A nanobody against a heme iron utilization protein

The target is a heme iron utilization protein from Oceanospirillales, possibly a single domain of it. The site comprises a helix near its C-terminus, the loop that follows, and a neighbouring stretch from near the N-terminus.

Target sequence: MQAYKAIHGDQAQGLLEILSRWGPLTTIVFSGGSVFEFKGAFPEGSVAEGFYNFGHSGSGGFQGHLNLKLVQSITFQDKPHRGKQSYAFVFRDKGHECIFKIFLGRDENGVLIPKQVEDFKEMQEQAMVFETEQMEQSNAR

Starting nanobody (VHH, 115 residues): QLQLVESGGGLVQAGGSMRLSCAASRNTDKDVVGWHRQAPGKQRELVAKIGIFFTYYADSVKGRFTISRDNTKNTVYLQMNSLKVEDTAVYYCAAYESKEKKIYWGQGTQVTVSS

The two are predicted to dock like this:
């Protein structure tokens, strides 16, 4: 994965705060060969003691503590999944291994939410803008 | 057509502070806006950028420089603290319109840090 296709890990709090306002999403956690899936809006949270602490003020049944010090980057996954187009934010550790994923949501008909897709692609494009610009500057004669 | 005008440059003592402004002729709320710099004899380098969703800083300026945006004035700022002689450069504002894949540059403002 090229570095210019990622959000720096120090942006994780800001990204999660934005995502809490996106409505339906699917959060996926892998543990010991098992997969845990939460469908719903990503909960609101706040930072304390180096963790992003989410879901404590709600009653939705999804709460957690993300160790922000372990998030090195967030990468964009843009590929089909089970025959349908799919998009995910992949939170990665210092070894570039997946910590967990947040997939873009779908409406009641199983269709991707257009505003989420638009914003995902815009974030991806903005993450790459100055890498492309730097290459053009370096190649200018 | 987007025009960018930098201001705020000049001479400053090492350890001092300075704020650069980049005024845009149109709303840039949905664009990436950044600061680049070019020291004599060196390649132009990215210093900081601010988008809708994130900010970025080069390692050489992290903790000393802060980029911010005032959408009511169509202006992006670069607050430069703890300035070093090696920060001496011409600083350029740039705006990237992701929709059109166009880059707009300002004319630059000189920052000189004396010891």
């Amino acid at each position: 994965m090229q570095a210019y296709k990622a959000i720096h890990g120090d942006q994780a709090q800001g990204l999660l705060e934005i995502l809490s306002r996106w409505g339906p999403l699917t959060t996926i956690v892998f543990s010991g060969g098992s997969v845990f899936e939460f469908k719903g809006a990503f909960p609101e949270g706040s930072v304390a003691e180096g963790f992003y602490n989410f879901g404590h003020s709600g009653s939705g049944g999804f709460q957690g503590h993300l160790n922000l010090k372990l998030v090195q980057s967030i990468t964009f996954q843009d590929k089909p999944h089970r025959g349908k187009q799919s998009y995910a934010f992949v939170f990665r550790d210092k070894g570039h291994e997946c910590i967990f994923k947040i997939f873009l949501g779908r409406d009641e008909n199983g269709v991707l939410i257009p505003k989420q897709v638009e914003d995902f692609k815009e974030m991806q494009e903005q993450a790459m803008v100055f890498e492309t610009e730097q290459m053009e500057q370096s190649n200018a004669r | 057509q987007l025009q960018l005008v930098e201001s705020g440059g000049g001479l400053v003592q090492a350890g001092g502070s300075m704020r650069l402004s980049c005024a845009a002729s149109r709303n840039t709320d949905k664009d990436v806006v950044g600061w680049h710099r070019q020291a004599p004899g060196k390649q132009r380098e990215l210093v900081a950028k601010i988008g809708i969703f994130f900010t970025y800083y080069a390692d050489s300026v992290k903790g000393r420089f802060t980029i911010s945006r005032d959408n009511t004035k169509n202006t992006v700022y670069l607050q430069m603290n703890s300035l070093k002689v090696e920060d001496t450069a011409v600083y350029y504002c740039a705006a990237y319109e992701s929709k059109e894949k166009k880059i707009y540059w300002g004319q630059g403002t000189q920052v000189t840090v004396s010891s």

Numbering is sequential along each chain and follows no antibody scheme. All structures and outcomes here are computed, and none has been confirmed by experiment. Each candidate carries substitutions in the incumbent, the best nanobody up to that point.

(1) The first candidate combines V32M and K101N. Val32, in CDR1, rests against target Val129 and Phe130, while Lys101, in CDR3, has no consistent partner. Predicted binding is reduced, and the starting design stays. The candidate cannot be placed reliably on the target. The longer methionine may crowd the hydrophobic loop, but its effect cannot be separated from that of K101N.

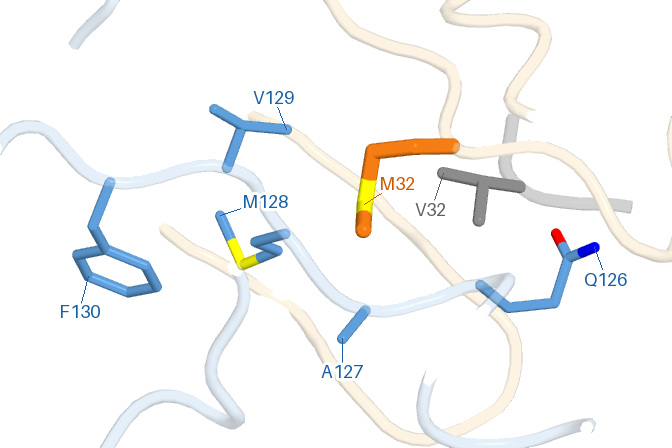
V32M beside target residues Gln126 to Phe130, with the old side chain in gray, the new one in orange and the target in blue. The close-ups each come from a single predicted structure, whose polar contacts are dashed; the discussion ignores those that don't recur across predictions.

(2) F54K and Y96E exchange aromatic rings for charges. Phe54, in CDR2, touches target Gln11, Gln126 and Ala127, and Tyr96, in CDR3, meets target Val129. The pair underperforms in silico and is dropped. No dependable binding mode emerges, plausibly because charged groups are costly to desolvate and replace ring packing poorly.

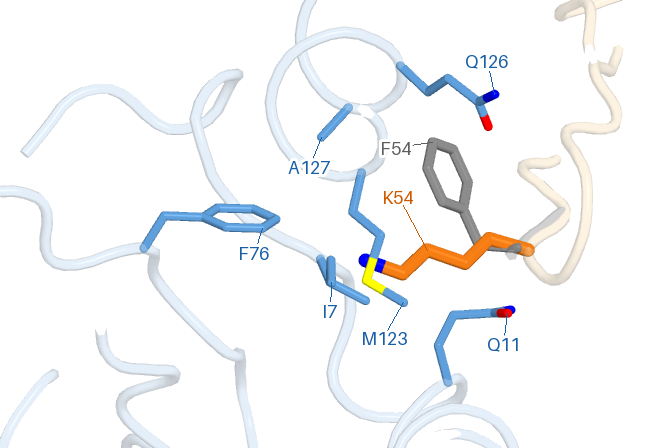
F54K, laid onto the incumbent's pose, with target residues including Gln11, Gln126 and Ala127.

(3) G51Y places a large ring in CDR2, where Gly51 only grazes target Gln126. The predicted effect is negative, so glycine remains. The modelled complex is uncertain. There may be no room for tyrosine, or the loop may need the backbone freedom of glycine.

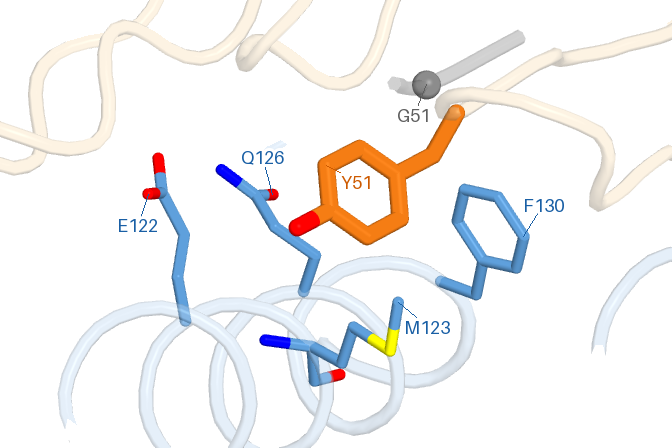
G51Y with target Glu122, Met123, Gln126 and Phe130.

(4) F53E and T55L both alter CDR2. Phe53 lies against target Ile18, Asp119, Glu122 and Met123, and the backbone of binder Thr55 hydrogen-bonds to target Gln11. Predicted affinity falls, and neither substitution is kept. The new contacts cannot be assigned. A likely liability is the glutamate, which gives up hydrophobic surface and brings negative charge toward acidic neighbours, although T55L may contribute.

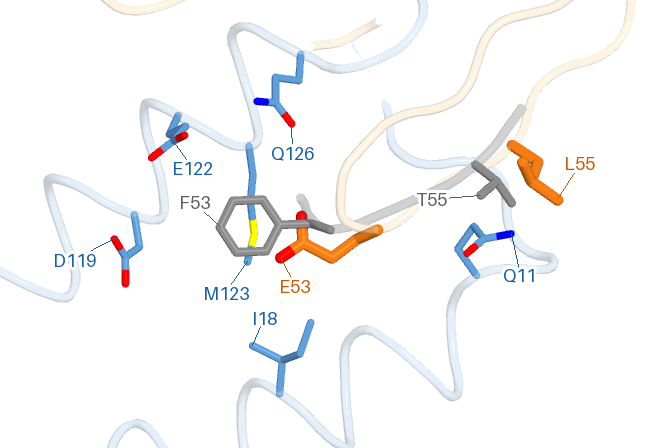
F53E and T55L with target Gln11, Ile18, Asp119, Glu122, Met123 and Gln126.

(5) Y56N puts a small amide in place of a CDR2 tyrosine that makes no lasting contact with the target. Predicted binding is greatly improved, and this candidate becomes the incumbent. Asn56 touches target His8, and the nanobody shifts. The backbone of binder Lys30 now hydrogen-bonds to target Gln126, and binder Lys49 bonds to the backbone of target Gln126 and Ala127, while binder Phe53 loses contact with target Glu122. Removing the bulky ring probably lets the whole binding surface seat better against the end of the helix.

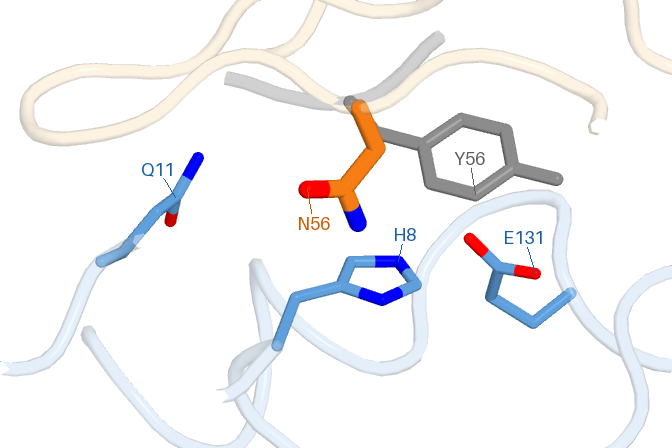
Y56N with target His8, Gln11 and Glu131.

(6) T55R is paired with K101Q. In the incumbent, Thr55 keeps its backbone bond to target Gln11, and binder Lys101 now forms a salt bridge with target Glu125. The combination is predicted to impair binding severely and is discarded. No trustworthy arrangement is found. Glutamine lacks the charge for the salt bridge, a reasonable explanation, though the long arginine may also fit badly.

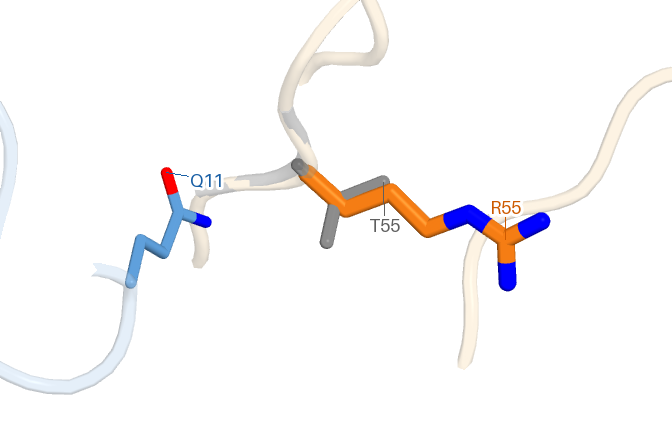
T55R, superimposed on the incumbent's pose, with target Gln11.

(7) V32L and K49R each preserve chemical class. Val32 contacts target Gln126, Val129 and Phe130. Binder Lys49 hydrogen-bonds to the backbone of target Gln126, Ala127 and Val129, lies along Phe130 and Glu131, and forms a salt bridge with the latter. Predicted binding is reduced, and the incumbent stands. Leu32 keeps the same partners, but Arg49 retains only the target's Gln126 backbone and Phe130, and binder Ser98 gains a hydrogen bond to target Glu122. The pattern suggests that lysine's compact ammonium group fits among the backbone carbonyls better than a broad, flat guanidinium.

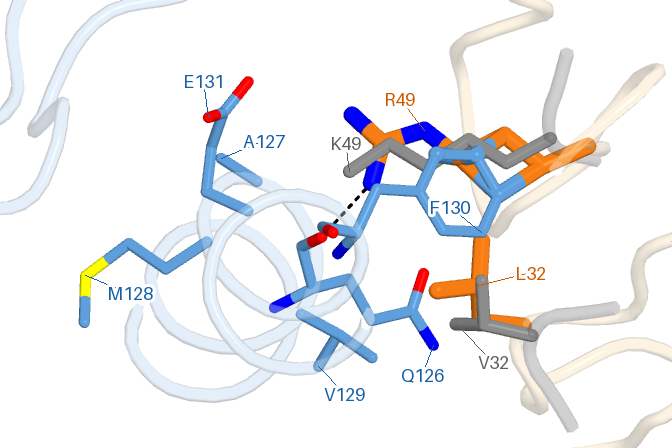
K49R and V32L with target residues Gln126 to Glu131.

(8) E97D and I103D introduce aspartates into CDR3. Glu97 has no regular target partner, whereas Ile103 leans on target Phe130 and Glu136. The candidate outperforms the incumbent in silico and replaces it. Neither aspartate engages the target steadily, but the nanobody moves: its Phe53 gains target Asp119 and Glu122, and its Phe54 gains target Ile7. Meanwhile binder Val32 leaves target Val129 and Phe130, and binder His36 also leaves Phe130. This trade of contacts does not clearly explain the gain, and neither substitution can be credited alone.

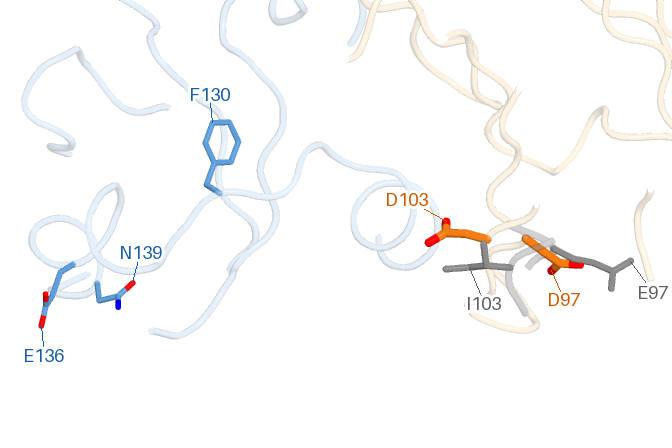
I103D and E97D with target Phe130, Glu136 and Asn139.

(9) K30H changes a CDR1 residue whose backbone hydrogen-bonds to target Gln126. Predicted affinity falls sharply, so Lys30 is retained. The candidate has no well-defined position on the target. Histidine could in principle make the same backbone bond, so the contact does not explain the loss; lysine's charge or its influence on loop shape may matter.

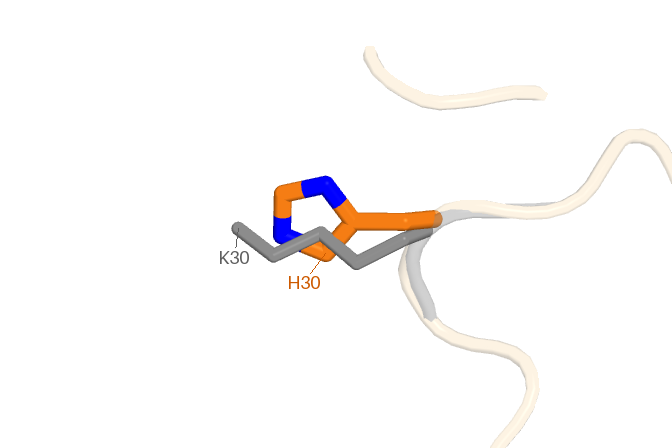
K30H, laid onto the incumbent's pose, with no target residue near enough to be drawn.

(10) I52E comes with the reversion D103I. Ile52, in CDR2, touches target Glu122 and Gln126 and bonds to the latter through its backbone, while binder Asp103 has no stable contact. The predicted effect is positive, and both substitutions are carried forward. Glu52 keeps the backbone bond but sits near the like charge of target Glu122. As the nanobody shifts, its Ile103, Val32 and His36 regain target Phe130, and Val32 also regains target Val129. Binder Phe54 parts from target Ile18, and binder Ser98 from target Glu125. Restored packing around Phe130 may outweigh the repulsion, so the glutamate is not shown to help by itself.

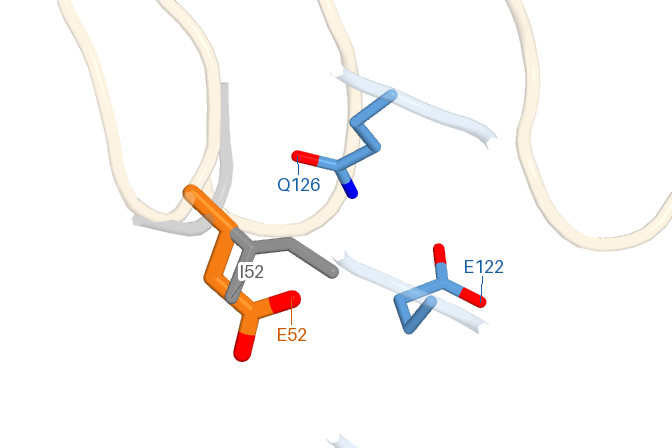
I52E with target Glu122 and Gln126.

(11) T55L and I103M replace the threonine whose backbone bonds to target Gln11 and the isoleucine that meets target Phe130. This candidate underperforms in silico and is set aside. Both interactions persist, leaving no obvious cause. Leucine may suit the polar surroundings less well, or flexible methionine may pack less snugly.

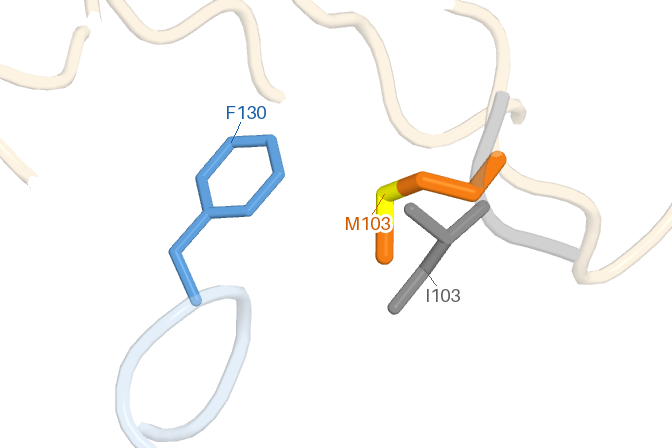
I103M with target Phe130.

(12) K49Q and A94Q introduce glutamines. Lys49 holds the backbone of target Gln126, Ala127 and Val129 and pairs with Glu131, and Ala94, in CDR3, touches target Phe130. Predicted binding is strongly reduced, and the incumbent remains. In a shifted complex, binder Gln49 merely rests on target Phe130, binder Gln94 has no steady partner, and binder Ile103 loses that ring. Loss of the lysine's polar network is a likely cause, perhaps compounded by crowding at position 94.

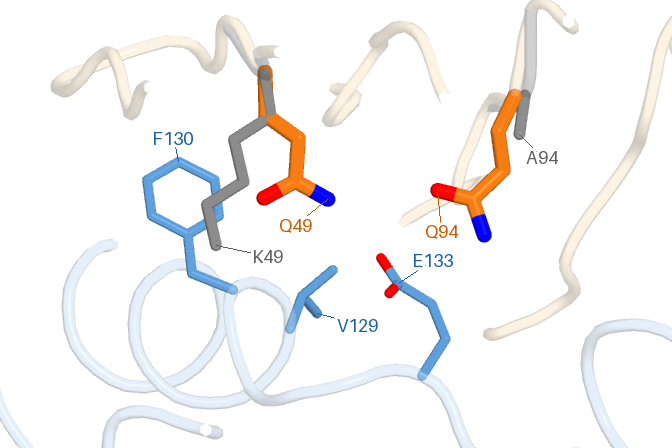
K49Q and A94Q, with the incumbent laid onto the candidate's pose, beside target Val129, Phe130 and Glu133.

(13) V32M and A94M lengthen small hydrophobic side chains. Val32 adjoins target Gln126, Val129 and Phe130, and binder Ala94 shares the Phe130 ring. The predicted effect is strongly negative, and both are rejected. The modelling settles on no reliable complex. Space around the target ring is probably too limited for the extra bulk, although neither methionine is tested alone.

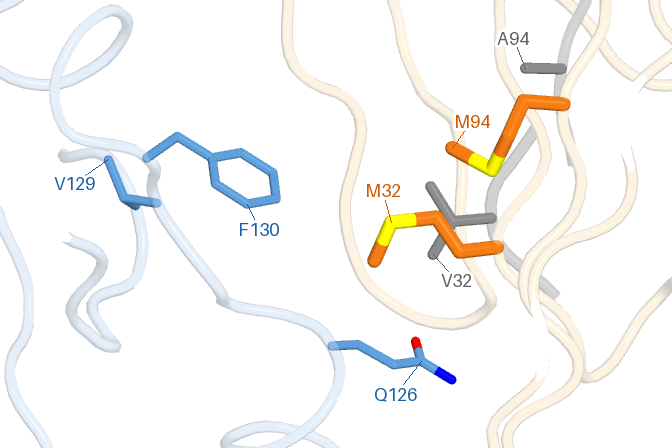
V32M and A94M with target Gln126, Val129 and Phe130.

(14) F53N is combined with K101H. Phe53 nestles against target Ile18, Glu122, Met123 and Gln126, while binder Lys101 lies along target Glu125 in a salt bridge. Predicted affinity falls steeply, leaving the incumbent in place. The candidate's orientation is unresolved. Asparagine offers little hydrophobic surface and histidine is mostly uncharged at neutral pH, so both holds on the helix may weaken.

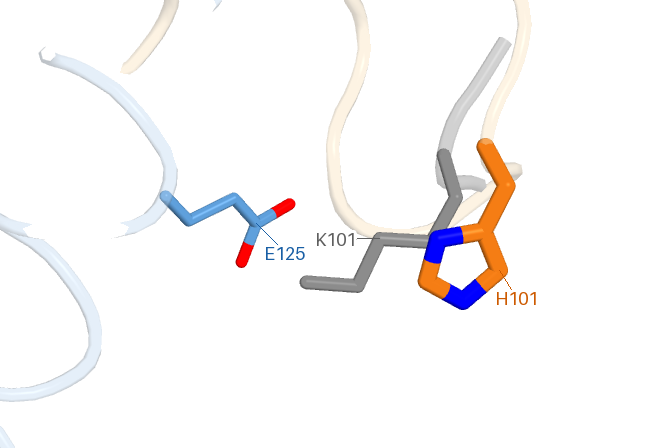
K101H, overlaid on the incumbent's pose, with target Glu125.

(15) G51K and F54T redistribute bulk within CDR2. Gly51 just brushes target Gln126, and binder Phe54 sits among target Ile7, Gln11, Leu15 and Met123. The pair is predicted to impair binding greatly and is not adopted. No contacts can be read with confidence. Threonine is probably too small to cover this largely hydrophobic patch, and lysine, like tyrosine before it, may not fit at position 51.

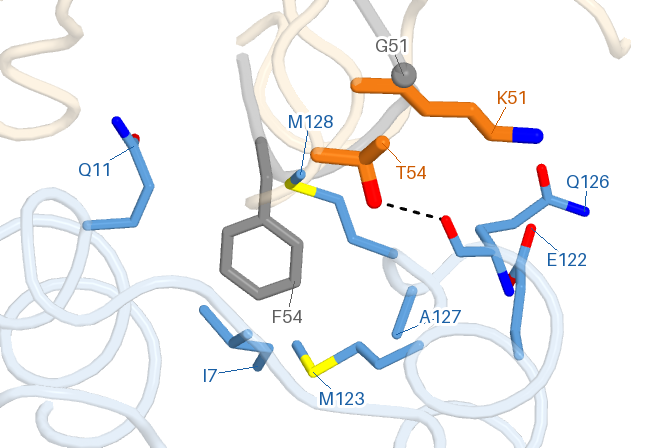
F54T and G51K with target residues including Ile7, Gln11, Met123 and Gln126.

The best design overall is candidate 10, which differs from the start by I52E, Y56N and E97D. It far outperforms the start in silico, and its interface is predicted with moderate confidence.

Final sequence: QLQLVESGGGLVQAGGSMRLSCAASRNTDKDVVGWHRQAPGKQRELVAKIGEFFTNYADSVKGRFTISRDNTKNTVYLQMNSLKVEDTAVYYCAAYDSKEKKIYWGQGTQVTVSS

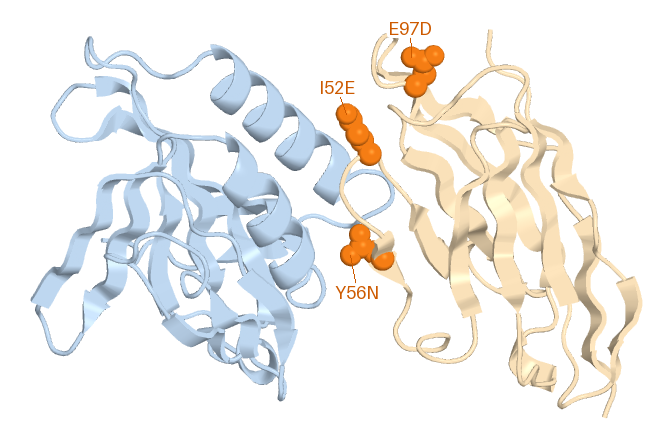
The whole final complex, with the target in pale blue, the nanobody in pale orange and the side chains that differ from the start as orange spheres.

The predictions favor a binder that surrounds target Phe130 with closely fitted side chains: Val32, Ala94 and Ile103, supported by framework His36 and Leu46. They also favor aromatic rings at binder positions 53 and 54, covering target Ile7, Leu15, Ile18 and Met123, and Tyr96 against target Glu125 and Val129. For polar recognition, lysine is preferred at binder position 49, where it meets the target's backbone at the helix end and its Glu131, and at position 101, opposite target Glu125. The backbones of binder Lys30 and Glu52 bond to target Gln126, and that of binder Thr55 to target Gln11.

Single substitutions give the clearest preferences: asparagine over tyrosine at binder position 56, lysine over histidine at 30, and glycine over tyrosine at 51. Paired substitutions, with less certainty about each member, argue against enlarging residues 32 and 94, replacing the interface rings with polar or charged groups, and exchanging Lys49 or Lys101, even for arginine in the case of Lys49.